# Side-chain swaps in a minibinder against GrpE

The target is protein GrpE from an unclassified Erysipelothrix.

Target sequence: MLEIETLKNDYLKTFADTENLKKRLQREHEQTRKYRIQSFALSVLPVIDNLERALSQDTSDEAFREGVKMIYDRLMASLLAEGVEPIEALNQPFDPNIHQAMMMEEVEGVEPNTVVMELQKGYMLKDRILRASLVKVSQ

Starting binder sequence: MSAFARQIIEALRQLDQAEEIVEEMLDEEDNDDDDDDEDDDDDDDDFAALLDELSELIQILQKLLESA

Predicted complex (target, then binder):
């Protein structure tokens, strides 16, 4: 014959476990909604990279270049409105949490551990890193 | 074809993929959002506006490539 006290303890444990599961699921749902744009933002970053690369090249067709610049600006504004912001890298102290060093170079007149070149722009979504900046760092 | 034009064509292809992701996000939200009775946060309107913007940017980019 099971003790009544044993059944009460089993019930209370099951109830507590269920309440803890519910709270965890609610927090996960809130995080999912907060960062729903992440998949879209990640898919757009290569587009921005290609547009920036194109705009950095010399071209004789200024009207075409201005059209590309307009598209780039509108896309960046849309990302900013959704909370996607570029990571500041050039001339900043290297921070391994938001930058990824691809090269190291001795640079006269620059303090060690300073970002001297941005190879690929990184981005944040609100308080989450979408992509670290790829950088060259002084040593 | 120049490296500039090739990069723009690749950007167009990638922008098409981004548009598909937003379309999938909109379809998923409609299926899940029966009546959750939480604070009514109209994230669907933001995604629909984003889809419209992407569609317009794709059309502009295509026109630019045709005129080049």

All structures and outcomes here come from computed predictions of the interface, and no affinity has been measured.

## Mutant 1: p.Glu29Asp

The swap p.Glu29Asp, in the binder's loop, is predicted to leave binding about the same. The starting design has no reliable placement on the target. In the mutant, the shorter Asp29 forms a salt bridge with target Arg36, but a charge pair on a presumably flexible loop seems to add little. The starting sequence remains the working design.

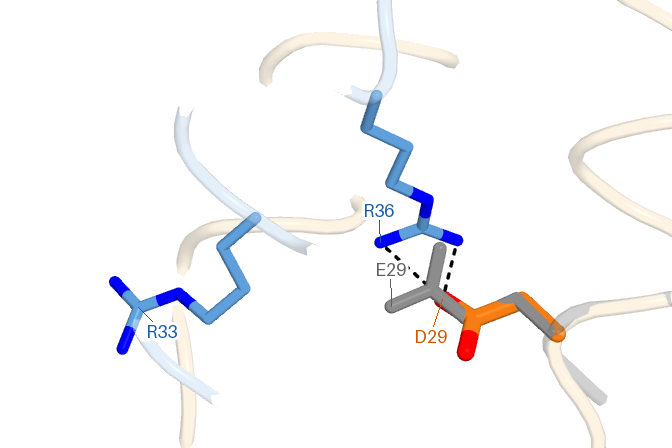
The p.Glu29Asp swap near target Arg33 and Arg36, with the old side chain in gray, the new one in orange and target residues in blue. The close-ups each come from a single predicted structure, whose polar contacts are dashed; only those that persist from model to model count as bonds in the text.

## Mutant 2: p.Val22Leu

In the binder's first helix, p.Val22Leu is predicted to boost binding greatly. With valine the binder had no convincing position, whereas Leu22 rests against the ring of target Phe40. Leucine reaches farther and is better suited to a helix, and either property could help seat the binder on this hydrophobic surface. This mutant becomes the working design.

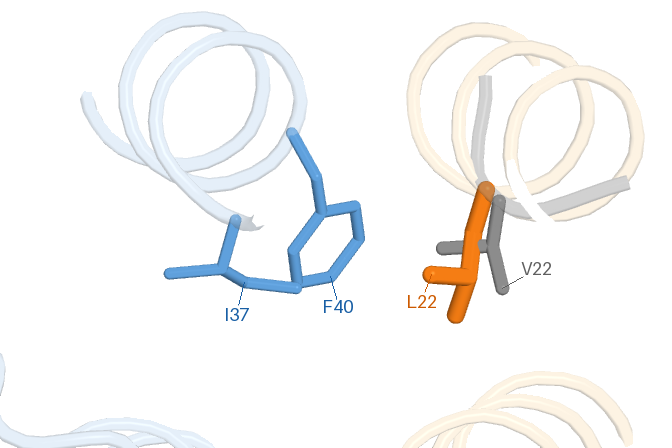
The p.Val22Leu swap beside target Ile37 and Phe40.

## Mutant 3: p.Leu15Ala

A large loss is computed for p.Leu15Ala, which is predicted to diminish binding sharply. Leu15, in the first helix, lies against target Val47; with alanine there, the binder can no longer be placed reliably. A methyl group is probably too small to fill the space leucine occupied. The working design keeps Leu15.

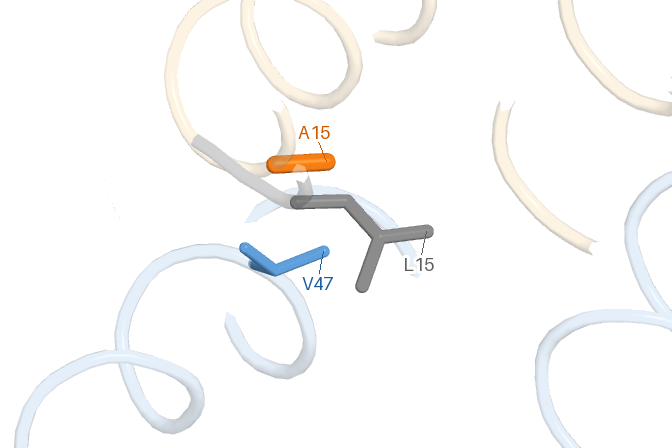
The p.Leu15Ala swap beside target Val47.

## Mutant 4: p.Ile21Val/p.Leu57Thr

Together, p.Ile21Val/p.Leu57Thr are predicted to diminish binding greatly. In the first helix, Ile21 meets target Ser39 and Phe40, while Val21 reaches only Ser39. In the second, Leu57 covers target Ile71, Arg74 and Leu75, and Thr57 loses Arg74. Binder Leu15 gains target Leu75, but binder Leu61 leaves target Ile71.

Both swaps remove hydrophobic bulk, and this mutant cannot apportion the loss between them. Neither is kept.

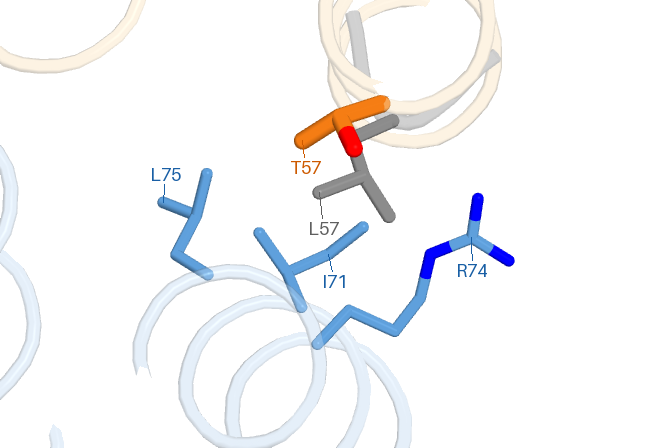
The p.Leu57Thr swap among target Ile71, Arg74 and Leu75.

## Mutant 5: p.Gln7Asn/p.Met25Ile

The first-helix pair p.Gln7Asn/p.Met25Ile is predicted to boost binding. Asn7 stays against target Arg53 and Ala54, though it lacks the hydrogen bond that Gln7 made to Arg53. Ile25 keeps methionine's contacts with target Arg36 and Ile37 and adds a backbone hydrogen bond with Arg36. Elsewhere, binder Ala18 now meets target Val44, and binder Phe47 meets target Glu82.

The new contacts suggest a slightly closer fit of both helices, although neither swap can be credited alone. Both join Leu22 in the working design.

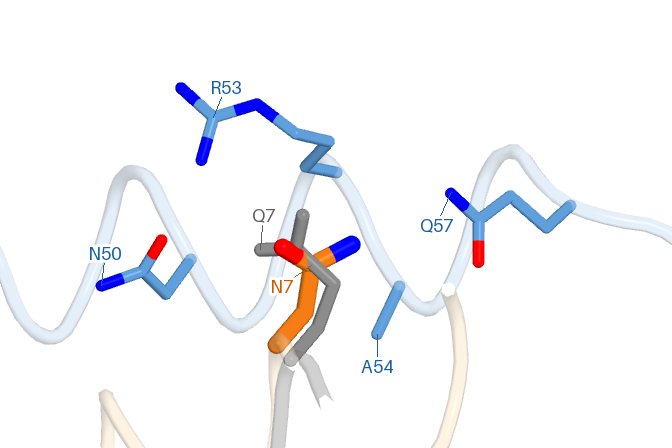
The p.Gln7Asn swap with target Asn50, Arg53, Ala54 and Gln57.

## Mutant 6: p.Ile21Val/p.Ile60Glu

With p.Ile21Val/p.Ile60Glu, predicted binding hardly moves. This time Val21 retains both target Ser39 and Phe40. In the second helix, Ile60 touches target Met70 and Ile71, whereas Glu60 keeps only Ile71. Binder Phe47 also parts from target Glu82.

Position 60 may lie at the rim, where glutamate can rest its carbon chain on the target and keep its charge in water. The working design is unchanged.

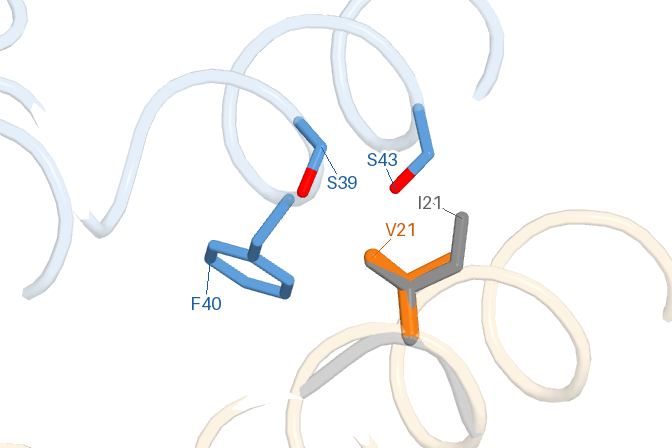
The p.Ile21Val swap beside target Ser39, Phe40 and Ser43.

## Mutant 7: p.Asp43Glu

The swap p.Asp43Glu, in the binder's second helix, is predicted to be neutral for binding. Both the old and the new acid form a salt bridge with target Arg33. The long, flexible arginine can presumably accommodate an extra methylene in its partner. Asp43 stays.

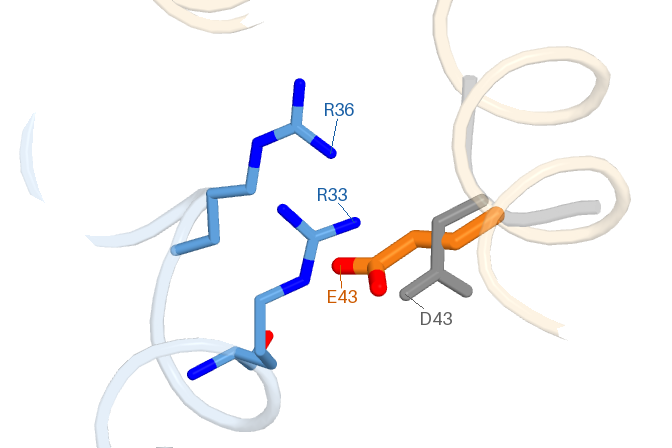
The p.Asp43Glu swap near target Arg33 and Arg36.

## Mutant 8: p.Leu57Thr

On its own, p.Leu57Thr is predicted to diminish binding. Leu57 spans target Ile71, Arg74 and Leu75, but threonine reaches only Leu75. Binder Ile60 also loses target Met70, binder Ala18 loses target Val44, and the backbone hydrogen bond between binder Ile25 and target Arg36 disappears.

A short, polar side chain appears to be a poor match for this largely hydrophobic patch. It probably contributed to the loss in mutant 4 too, though that had a different background. Leu57 is retained.

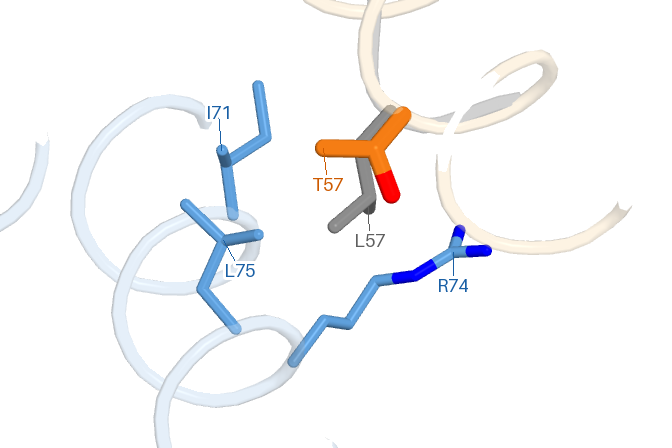
The p.Leu57Thr swap with target Ile71, Arg74 and Leu75.

## Mutant 9: p.Ile21Met/p.Ile25Phe

The combination p.Ile21Met/p.Ile25Phe is predicted to diminish binding severely. Met21 keeps isoleucine's contacts with target Ser39 and Phe40 and extends to Ser43. Phe25 only grazes target Arg36, giving up the backbone hydrogen bond and the contact with Ile37. Binder Ala18 separates from target Val44.

The lost contacts cast suspicion on the rigid ring at position 25, which may not fit where isoleucine did, but the swaps are not tested separately. Both are discarded.

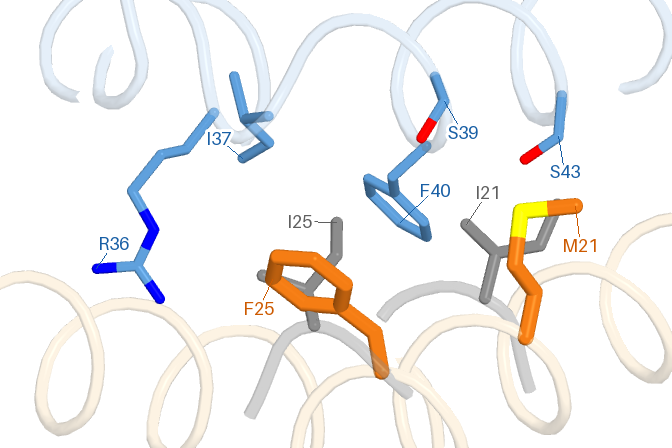
The p.Ile21Met/p.Ile25Phe swaps with target Arg36, Ile37, Ser39, Phe40 and Ser43.

## Mutant 10: p.Glu10Arg/p.Gln14Asn

Little change in binding is predicted for p.Glu10Arg/p.Gln14Asn, both in the first helix. Glu10 lies against target Asn50, which Arg10 merely brushes. Gln14 touches target Pro46 and hydrogen-bonds to Asn50, while the shorter Asn14 only skims Ser43, Pro46, Val47 and Asn50. Binder Asp39 gains a backbone hydrogen bond with target Arg33, and binder Leu64 loses target Val68.

These polar contacts may be worth little because water offers similar partners. The working design stands.

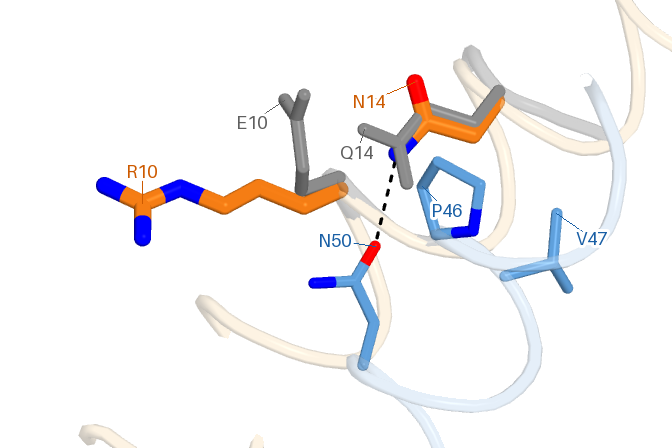
The p.Glu10Arg/p.Gln14Asn swaps near target Pro46, Val47 and Asn50.

## Mutant 11: p.Ile21Leu

Predicted binding holds steady with p.Ile21Leu. Leucine sits against target Ser39 and Phe40 just as isoleucine does, so this first-helix site seems indifferent to where the side chain branches. With nothing gained, Ile21 stays.

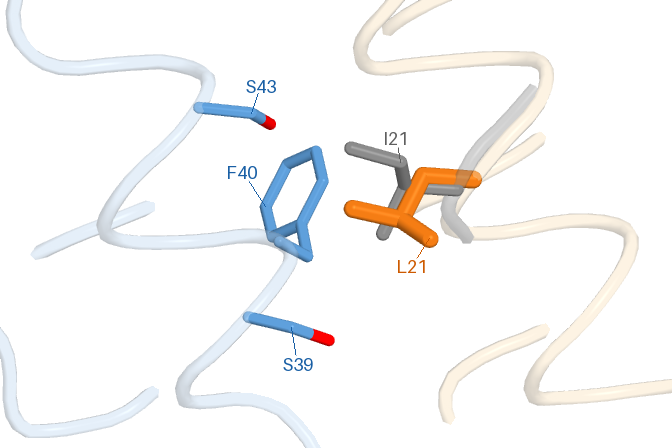
The p.Ile21Leu swap beside target Ser39, Phe40 and Ser43.

## Mutant 12: p.Ile25Asp

The single swap p.Ile25Asp is predicted to diminish binding. Ile25 lies against target Arg36 and Ile37 and shares a backbone hydrogen bond with Arg36, while aspartate makes only glancing contact with Arg36 and Ser39. Binder Phe47 loses target Glu82 as well.

Despite the nearby arginine, no salt bridge forms. The site seems to prefer an aliphatic group that can lie along the arginine's carbon chain and the neighboring isoleucine. The swap is dropped.

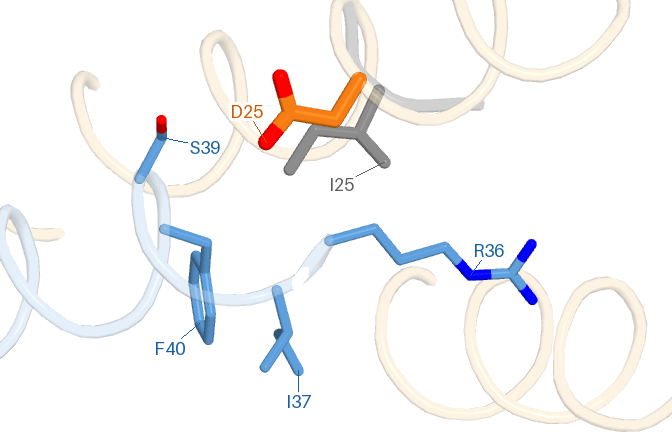
The p.Ile25Asp swap with target Arg36, Ile37, Ser39 and Phe40.

## Mutant 13: p.Leu54Ala

In the second helix, p.Leu54Ala is predicted to diminish binding. Binder Leu54 leans on target Phe40, whereas alanine has no consistent contact with the target. Binder Leu50 picks up target Ile37, but binder Ala18 loses target Val44 and binder Ile25 loses its backbone hydrogen bond with target Arg36.

As mutant 2 also suggests, covering Phe40 appears to matter, and alanine probably leaves a gap. Leu54 remains.

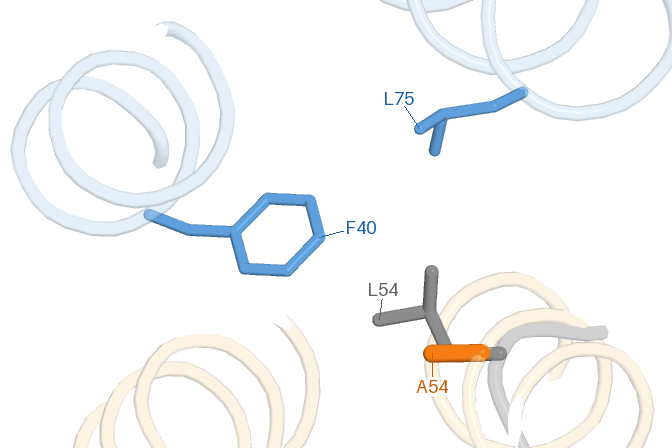
The p.Leu54Ala swap near target Phe40 and Leu75.

## Mutant 14: p.Leu50Ile

The swap p.Leu50Ile is predicted to diminish binding greatly. In this second-helix position, both side chains touch target Phe40 and Glu82, so the contacts do not explain the result. Isoleucine branches closer to the backbone and might crowd its neighbors or strain the helix, but that is conjecture. The working design keeps Leu50.

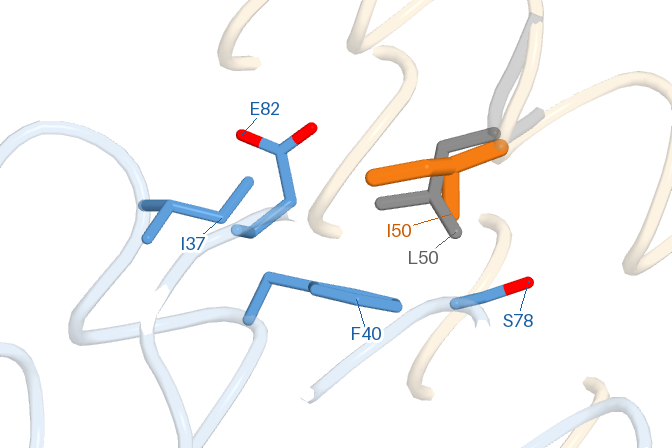
The p.Leu50Ile swap with target Ile37, Phe40, Ser78 and Glu82.

## Mutant 15: p.Asp30Gly/p.Phe47Ala

The pair p.Asp30Gly/p.Phe47Ala is predicted to leave binding essentially unchanged. Loop position 30 has no lasting target contact as either residue. In the second helix, Phe47 lies against target Arg36, Ile37 and Glu82, while Ala47 only brushes Arg36 and Glu82. Binder Leu50 gains target Ser78, and binder Ile25 loses its backbone hydrogen bond with target Arg36.

Neither the ring nor that hydrogen bond looks essential, although compensation between the swaps cannot be excluded. Neither swap is carried forward.

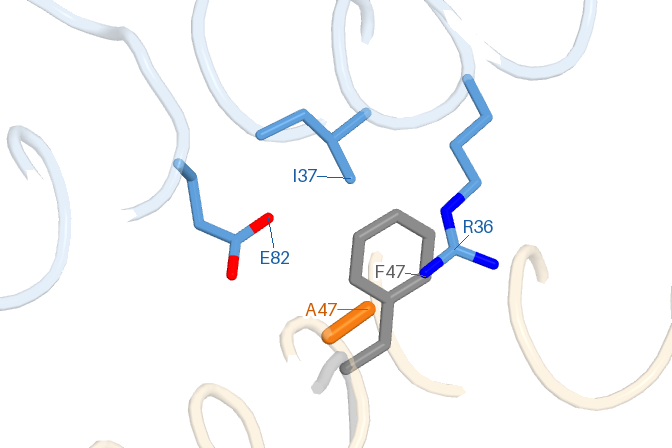
The p.Phe47Ala swap beside target Arg36, Ile37 and Glu82.

## Mutant 16: p.Ile21His

No appreciable shift in binding is predicted for p.Ile21His. Histidine preserves isoleucine's contacts with target Ser39 and Phe40 and adds a hydrogen bond to Ser39. That bond may only repay the cost of taking a polar ring partly out of water. Position 21 looks permissive, and the working design keeps isoleucine.

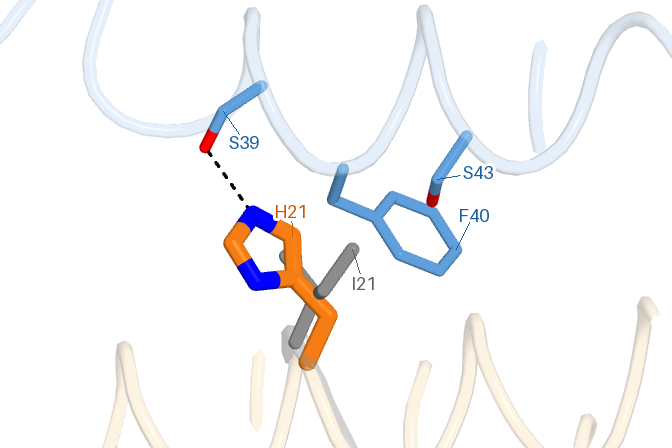
The p.Ile21His swap with target Ser39, Phe40 and Ser43.

## Mutant 17: p.Ile25Trp/p.Leu50Tyr

Combined, p.Ile25Trp/p.Leu50Tyr are predicted to diminish binding drastically. In the working design, Ile25 engages target Arg36 and Ile37, and Leu50 engages target Phe40 and Glu82. With both aromatics present, the binder has no trustworthy placement, so no new contacts can be assigned.

Crowding is plausible, given the earlier mutants at both positions, but either swap or both could be responsible. Neither is adopted.

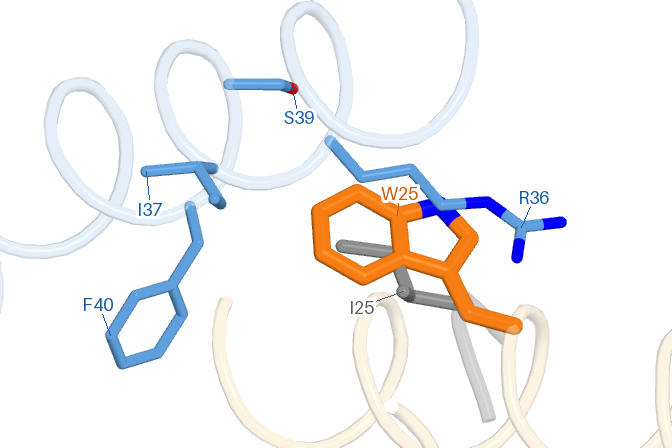
The p.Ile25Trp swap with target Arg36, Ile37, Ser39 and Phe40.

## Mutant 18: p.Phe4Leu/p.Asp46Lys

Binding is predicted to stay about level with p.Phe4Leu/p.Asp46Lys. Early in the first helix, Leu4 keeps phenylalanine's contacts with target Ala54 and Phe64 and its backbone hydrogen bond with Gln57, but loses Arg65 and Val68. In the second helix, Asp46 only grazes target Glu82, whereas Lys46 forms a salt bridge with it. Binder Phe47 and Leu50 both lose Glu82, and binder Ala18 loses target Val44.

The new charge pair may offset the lost packing, or both may be minor. The working design does not change.

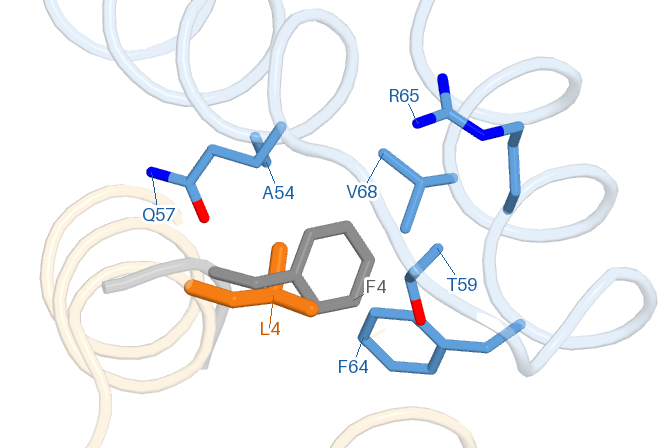
The p.Phe4Leu swap with target Ala54, Gln57, Thr59, Phe64, Arg65 and Val68.

## The resulting design

The best design overall is mutant 5, carrying p.Gln7Asn/p.Val22Leu/p.Met25Ile. It is predicted to bind far better than the starting sequence, and its interface is modelled with confidence.

Final binder sequence: MSAFARNIIEALRQLDQAEEILEEILDEEDNDDDDDDEDDDDDDDDFAALLDELSELIQILQKLLESA

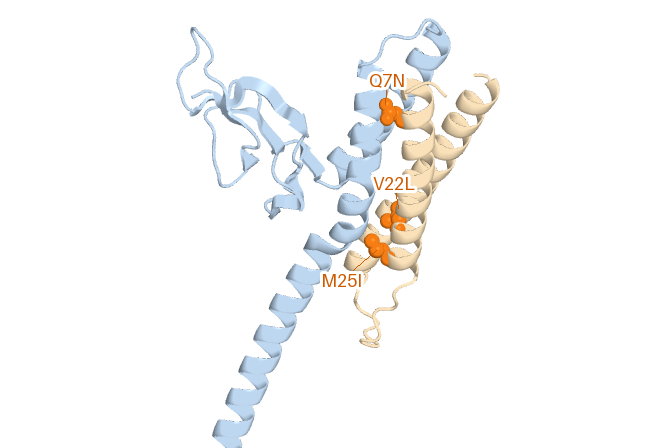
The whole final complex, with the target in pale blue, the binder in pale orange and the side chains that differ from the start as orange spheres.

## What this target wants from a binder

The predictions favor two helices that lay aliphatic side chains across the target's hydrophobic surface. Target Phe40 appears central, with binder leucines at 22, 50 and 54 around it. Binder Leu15 on target Val47, and binder Leu57 on target Ile71, Arg74 and Leu75, extend that core. Binder position 25, beside target Arg36 and Ile37, is best served by isoleucine among the residues tried, though its gain came jointly with Asn7.

Other binder positions look more forgiving. Position 21 accepts leucine or histidine, and paired swaps at 4, 10, 14, 30, 46, 47 and 60 change predicted binding little. In the final model, binder Asp40 and Asp43 pair with target Arg33, binder Asp44 with target Arg36, and binder Glu53 and Glu56 with target Arg74. Acids suit these basic residues, but no mutant with an added salt bridge brings a predicted gain.

The predictions argue against shortening the binder's leucines at 15, 22, 54 or 57, placing aspartate at 25, or using even the closely related isoleucine at 50. Aromatic rings at 25 or 50 also look risky, although they appear only in double mutants.